Minibinder design against a Pelagicoccus acyl carrier protein

The target is acyl carrier protein from Pelagicoccus.

Target sequence: MTSEDILVRIHKILTIDLDLAEGEEIAPDTNLIAEGFLDSINAMRLVSKIESEFDTKIPPRDLVPANFLSEQAMADYLARTLTPS

Starting binder sequence: SETLEKGKRLAYLAAYAQIKRAKKEGDREKAIEIAKKYKGQAKDLGEYLVEVEVGKEPNPSPEMVEEVKREAKKLVEEIERILDRVIEKLKSQ

This is the structural model for those sequences.
């Protein structure tokens, strides 16, 4: 699964499943936290939805800004972790 | 619990990013307001995390529920303490 495929799914989760955009535009590099789209509860809901969507488990140590500030960061993280090496 | 640890990390990640942005913009009052917002949300987060953790078990025992609630209460108190210190430091700048 490519980062681009993952990005499309994450965007749908944010804008449709969780409706966190509330009509605002979210670009792949939008800082979701600093722009106010994610608070503590919504971020937890997002992580839980991602785990369900991709049948994966995100360890707490990976919940860091580099992996979760934007749709693109999350997509890149998931592409790395869902691909066996 | 792993659920509660995830919640704690996400709460600090969210609060840190917004506070840092407000400080970079030179808006100390906004940074204080954000810290107060996340402090005020700590109890709601704790309640949500209890719901998530208990919901993983189809037949949770009363002892299991009470232990999760106790862990969540400790988490909420920790978050509130840390954010109180952040607020105090911001006010003293």
């Amino acid at each position: 699964m490519t980062s681009e495929d993952i990005l499309v799914r994450i965007h749908k989760i944010l804008t449709i499943d969780l409706d966190l955009a509330e009509g605002e535009e979210i670009a792949p590099d939008t800082n979701l936290i600093a722009e106010g789209f994610l608070d503590s509860i919504n971020a937890m809901r997002l992580v839980s939805k991602i785990e369900s969507e991709f049948d994966t488990k995100i360890p707490p140590r990976d919940l860091v800004p580099a992996n979760f500030l934007s749709e693109q960061a999350m997509a890149d993280y998931l592409a790395r972790t869902l691909t066996p090496s | 619990s792993e659920t509660l640890e995830k919640g704690k990390r996400l709460a600090y990640l969210a609060a840190y990013a917004q506070i840092k942005r407000a400080k970079k913009e030179g808006d100390r009052e906004k940074a204080i307001e954000i810290a107060k917002k996340y402090k005020g949300q700590a109890k709601d987060l704790g309640e949500y995390l209890v719901e998530v953790e208990v919901g993983k078990e189809p037949n949770p025992s009363p002892e299991m529920v009470e232990e999760v609630k106790r862990e969540a209460k400790k988490l909420v108190e920790e978050i509130e303490r840390i954010l109180d210190r952040v607020i105090e430091k911001l006010k003293s700048q």

All structures and outcomes here are computed rather than measured, with each effect drawn from comparing predicted interfaces.

I'd call V52L a winner for predicted binding to the target. On the binder's second helix, V52 makes no steady contact with the target, whereas L52 packs against the target's M44. Leucine's extra reach probably closes a gap beside this nonpolar side chain. Binder Y48 loses its contact with target I41, but the mutant becomes the running best and L52 is carried forward.

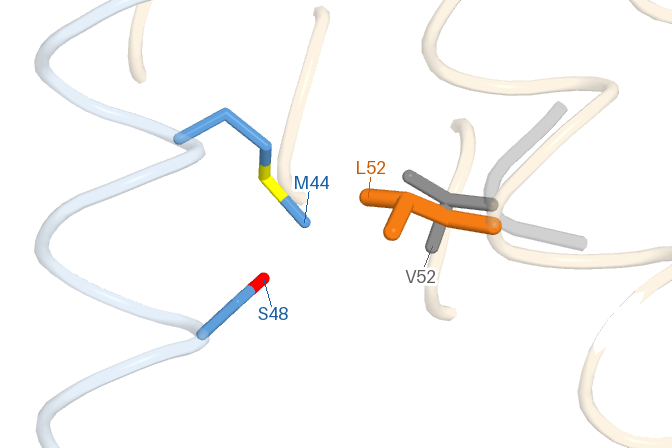
V52L near target M44 and S48, with the old side chain in gray, the new one in orange and target residues in blue. These views use one predicted model apiece and draw its polar contacts as dashes; the discussion ignores those that don't recur across predictions.

With K6R applied, binding to the target is predicted to be greatly reduced. K6, on the binder's first helix, lies against target M44, P60 and L63, forms a salt bridge with E51 and hydrogen-bonds to the backbone of I58. The mutant yields no reliable model of the complex. Arginine keeps the charge, so its broader, flat tip may be a poor fit here.

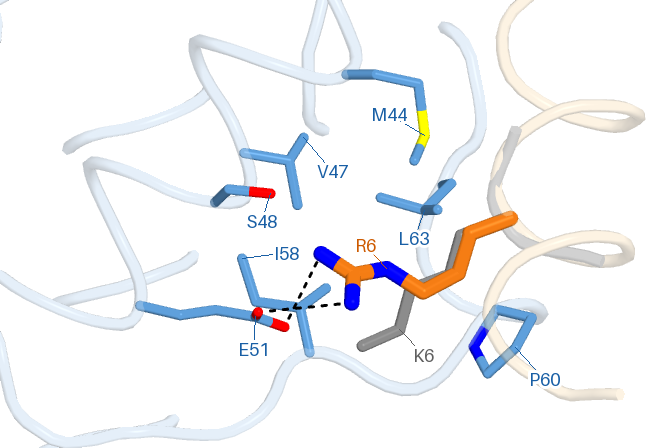
K6R with target M44, V47, S48, E51, I58, P60 and L63.

The L13I variant's predicted affinity is roughly maintained. On the binder's first helix, L13 touches target I33, V64 and P65, and isoleucine keeps only the last two. Binder Y48 regains target I41, while two hydrogen bonds drop out: binder Q18 to the target's L38 backbone, and binder Q41 to target D39. A nonpolar side chain of the same size seems tolerable, but L13 stays.

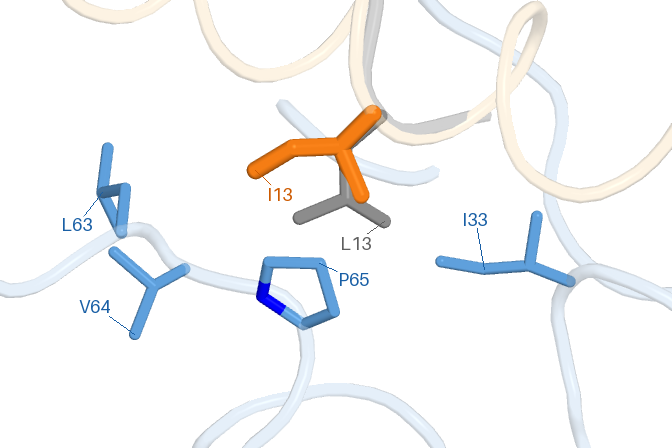
L13I with target I33, L63, V64 and P65.

Next is Q41E. Predicted affinity for the target: worsened. Q41, on the binder's second helix, hydrogen-bonds to target D39. Glutamate has nearly the same shape but cannot ordinarily donate that bond, and it sets one negative charge beside another, which likely explains the decline. Binder Q18 also loses its bond to target L38, and binder Y48 picks up target I41.

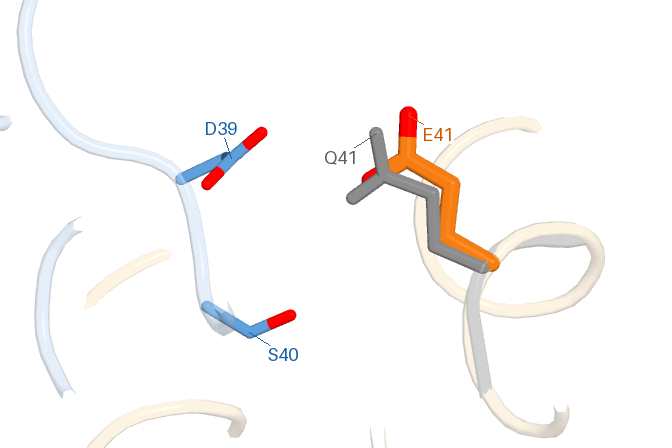
Q41E with target D39 and S40.

The effect of Y38K on modelled target engagement is a large reduction relative to the running best. Y38, on the binder's second helix, rests against target D39 and S40, while lysine only grazes D39. Binder A14 and Q41 lose their contacts with D39 too, and binder Q18 its bond to target L38. An opposite charge might seem to suit an aspartate, but the ring's broad surface appears to matter more.

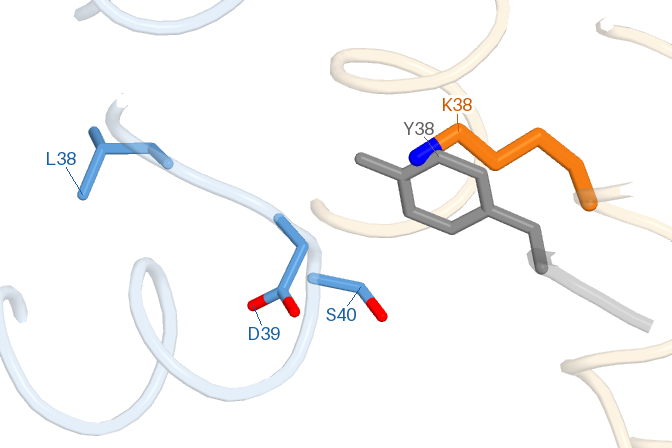
Y38K with target L38, D39 and S40.

The Y48R variant's predicted affinity sinks far below the running best. The binder's Y48 lies against target M44 and R45, and with arginine in its place the complex cannot be modelled with confidence. Losing the aromatic surface and bringing a positive charge near target R45 are both plausible causes.

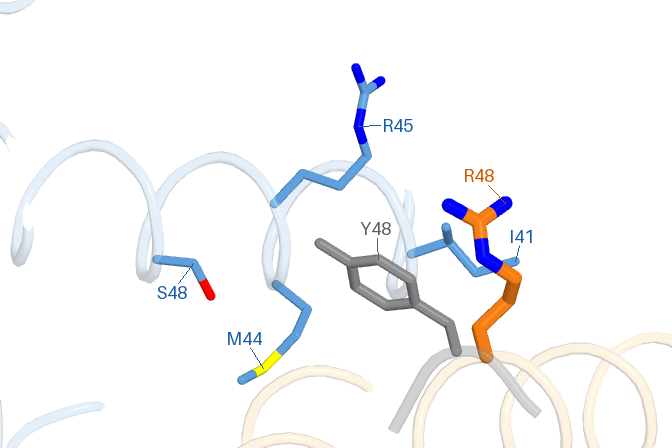
Y48R with target I41, M44, R45 and S48.

I'd call L49Y a heavy loser for predicted binding. L49 is another residue of the binder's second helix that touches target M44, and this mutant also has no dependable bound structure. There are no new contacts to inspect, but a rigid ring with a polar tip may not fit the space leucine fills.

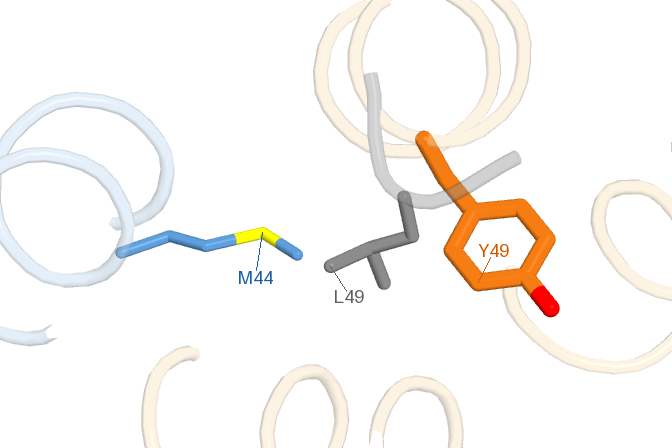
L49Y with target M44.

With L45F applied, binding is expected to be much reduced. Leucine and phenylalanine both reach target S40 and I41 from the binder's second helix, so the differences lie nearby. Binder Y38 loses target S40, and the hydrogen bonds from binder Q18 to target L38 and binder Q41 to target D39 disappear. The ring may displace its neighbors, although L13I loses the same two bonds at no clear cost.

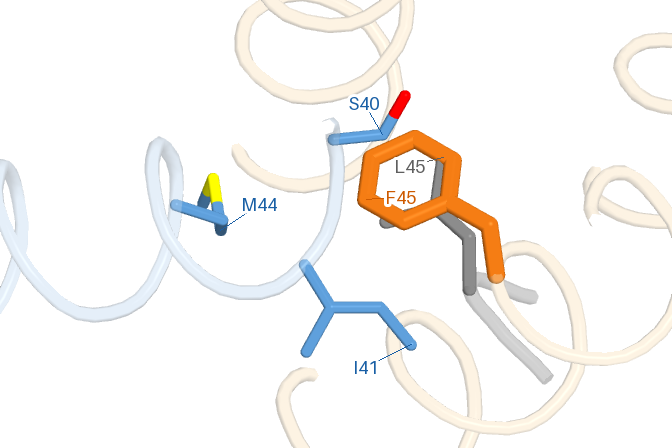
L45F with target S40, I41 and M44.

The A11L variant's computed affinity increases. A11, on the binder's first helix, only brushes target S40, while leucine is long enough to pack against it. This is the only difference in contacts, so the gain probably comes from filling unused space. The mutant, carrying L11 and L52, becomes the running best.

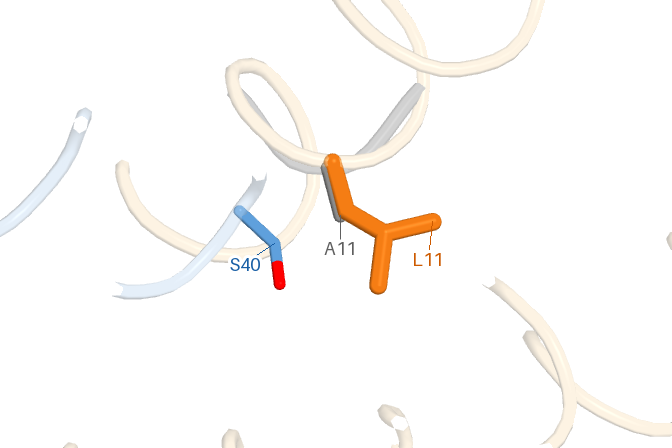
A11L with target S40.

Next is A14V. Predicted affinity for the target: improved. One helical turn beyond L11, the binder's A14 touches target D39. Valine keeps that contact and adds target I33, its two extra methyl groups apparently finding a suitable nonpolar partner. V14 joins L11 and L52 in the running best.

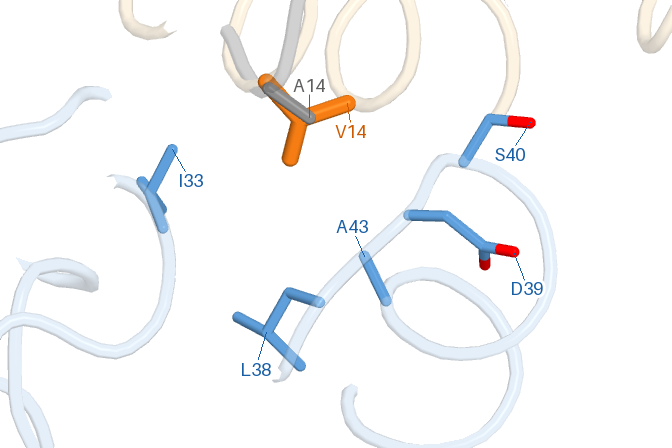
A14V with target I33, L38, D39, S40 and A43.

The effect of K6R on modelled target engagement, now in this updated binder, is again a large reduction. This time there is a bound structure to examine. The binder's R6 keeps the salt bridge to target E51 and the contact with L63, but loses M44, P60 and the hydrogen bond to the I58 backbone. Farther off, binder Y38 loses target S40 and binder L45 loses target I41. Both arginine mutants suggest that this site needs lysine's shape as well as its charge.

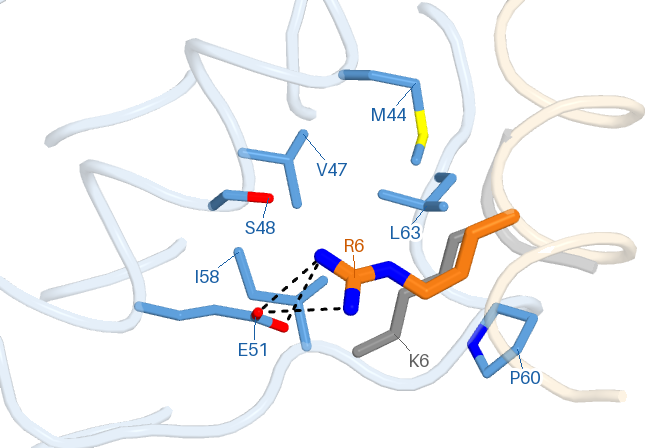
K6R with target M44, V47, S48, E51, I58, P60 and L63.

The L45Y variant's predicted affinity falls well below the running best. Tyrosine keeps leucine's contacts with target S40 and I41 and adds M44. However, binder Y38 comes away from both target D39 and S40, and binder Q41 loses its hydrogen bond to D39. As with phenylalanine, a ring here seems to fit only at its neighbors' expense.

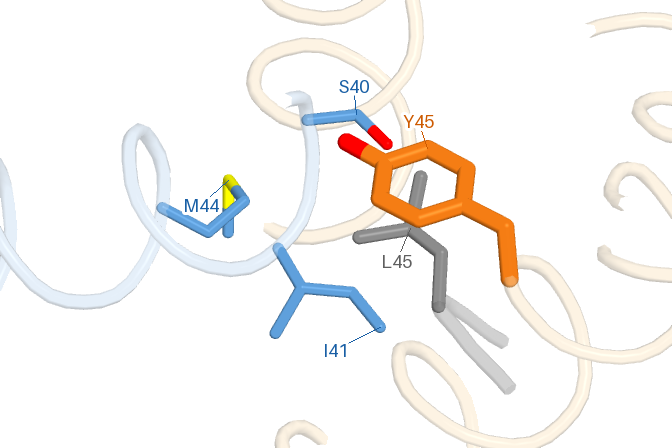
L45Y with target S40, I41 and M44.

I'd call R9K neutral for predicted binding. In the running best, R9 on the binder's first helix leans on target P60, and lysine does the same. Either side chain's nonpolar stem can presumably lie against the proline ring. R9 is retained.

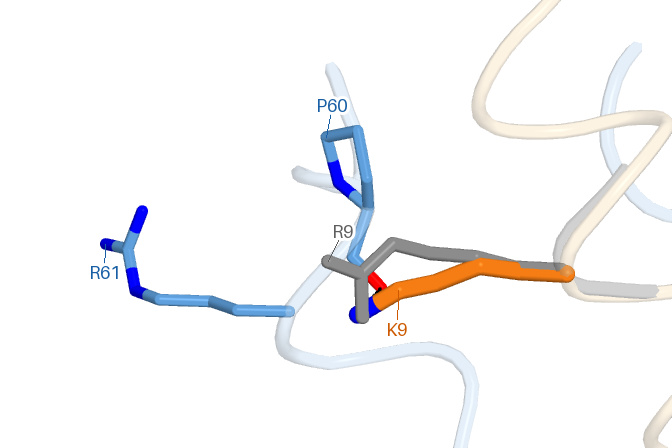
R9K with target P60 and R61.

With Q18V applied, predicted binding is sharply reduced. Q18, on the binder's first helix, packs against target I33 and hydrogen-bonds to the backbone of both I33 and L38. Valine is shorter, has no side-chain amide and makes no lasting contact. Binder L10 loses target V47 and L63, and binder L11 loses target S40, while binder R9 and L13 gain target L63 and binder Y16 gains target P65. This reshuffling suggests that Q18 holds the helix in position.

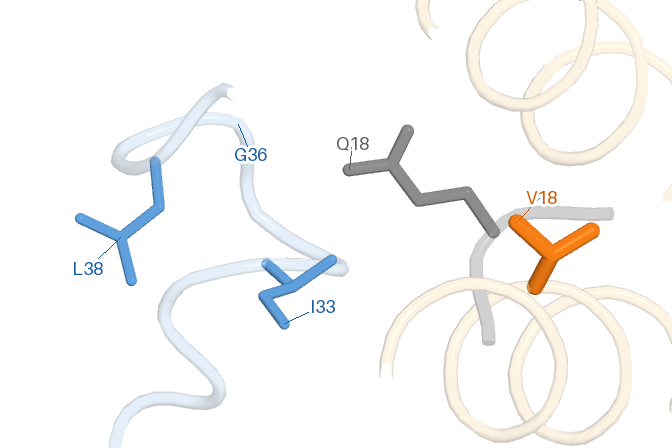
Q18V with target I33, G36 and L38.

The L13F variant's computed affinity decreases. Phenylalanine keeps the contacts of the binder's L13 with target I33, V64 and P65, and extends to F68 and L69. These added contacts do not explain the decline. Since isoleucine is tolerated, the site may simply favor a smaller, aliphatic side chain.

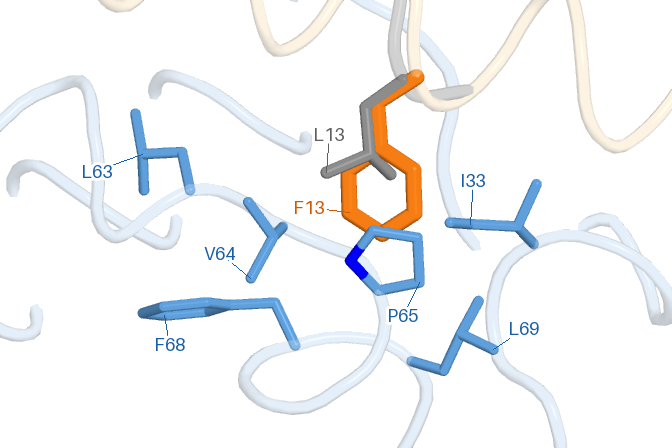
L13F with target I33, L63, V64, P65, F68 and L69.

Next is L45V. Predicted affinity for the target: much worsened. Valine gives up leucine's contacts with target S40 and I41 and touches M44 instead. Binder Q41 loses both its packing and its hydrogen bond with target D39, and binder K6 loses target M44. With a smaller residue faring badly as well as two larger ones, binder position 45 seems to need a close match to leucine's size and shape.

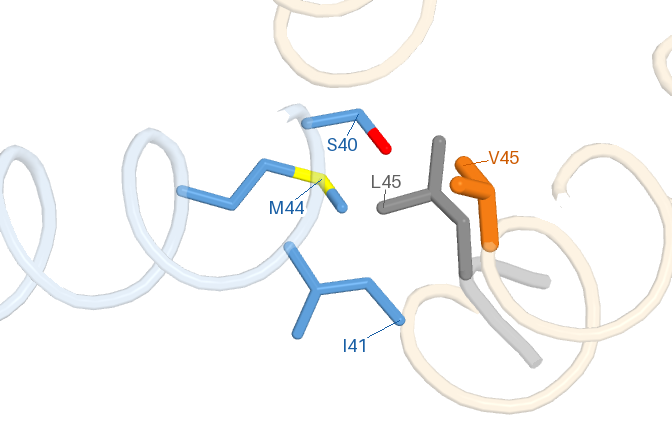
L45V with target S40, I41 and M44.

The effect of Q41W on modelled target engagement is a steep drop from the running best. By now the binder's Q41 packs against target D39 and hydrogen-bonds to D39 and to both the side chain and backbone of S40. Tryptophan keeps only the packing, and binder L45 loses target I41. Together with Q41E, this points to a need for a neutral amide that can donate and accept hydrogen bonds.

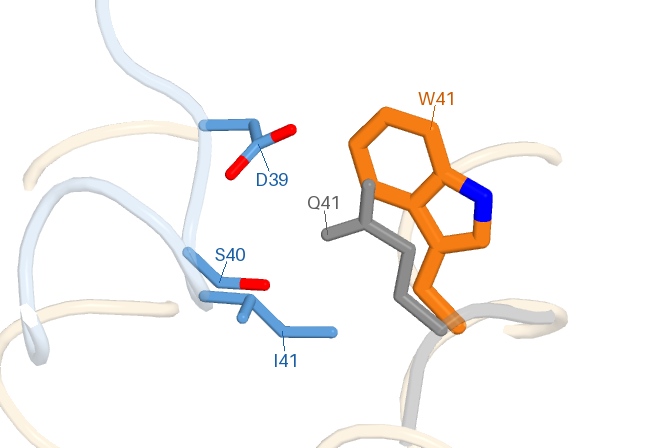
Q41W with target D39, S40 and I41.

The K37R variant's predicted affinity stays about level with the running best. Neither lysine nor arginine makes a persistent target contact from this spot on the binder's second helix. The same substitution that is so costly at binder position 6 probably has little to disturb here, and K37 stays.

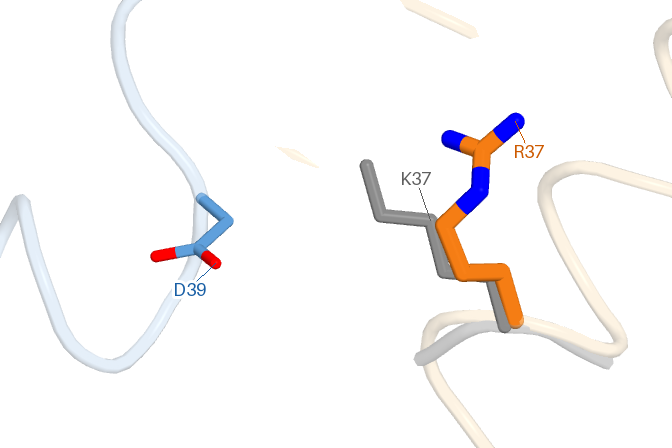
K37R with target D39.

I'd call L11Y a big loser for predicted binding. Tyrosine still touches target S40, as the binder's L11 does, but binder Y38 loses target D39 and S40, and binder K6 loses target M44. The space that alanine underfills and leucine suits may be too small for a ring, and the change is dropped.

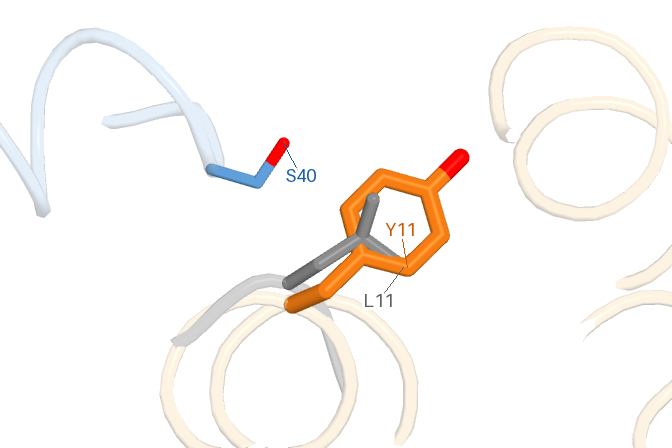
L11Y with target S40.

The best design overall carries V52L, A11L and A14V. It is predicted to bind far better than the starting design, and its interface is modelled with confidence.

Final binder sequence: SETLEKGKRLLYLVAYAQIKRAKKEGDREKAIEIAKKYKGQAKDLGEYLVELEVGKEPNPSPEMVEEVKREAKKLVEEIERILDRVIEKLKSQ

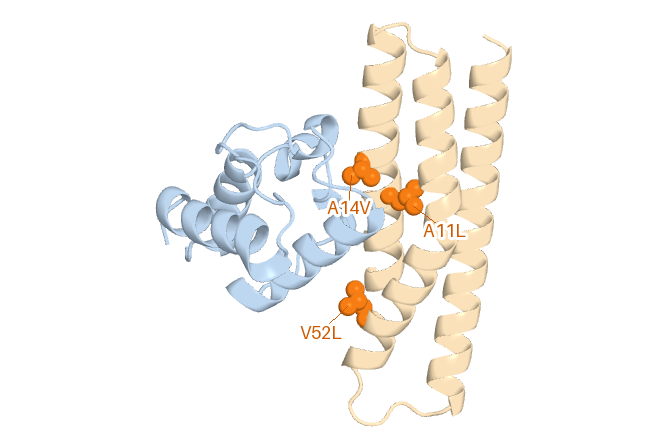
The whole final complex, with the target in pale blue, the binder in pale orange and the side chains that differ from the start as orange spheres.

Against this target, the predictions favor close nonpolar packing around target M44, supplied by binder L10, Y48, L49 and L52 along with the stem of K6. They also favor modest aliphatic enlargements where the binder falls short: leucine at 52 to reach target M44, leucine at 11 for target S40, and valine at 14 for target I33. Around target D39, S40 and I41, the preferred binder residues are tyrosine at 38 and leucine at 45.

The polar positions appear just as specific. The predictions favor lysine at binder position 6 for target E51 and the I58 backbone, glutamine at 18 for the target's I33 and L38 backbone, and glutamine at 41 for target D39 and S40. Binder positions 9 and 37 accept lysine or arginine, and 13 accepts leucine or isoleucine.

The predictions disfavor aromatic rings at binder positions 11, 13, 41, 45 and 49, valine at 18 or 45, arginine at 6, a negative charge beside target D39, and positively charged replacements for the tyrosines at 38 and 48. Extra contact appears to help when the new side chain fills a gap and leaves the surrounding interface largely intact.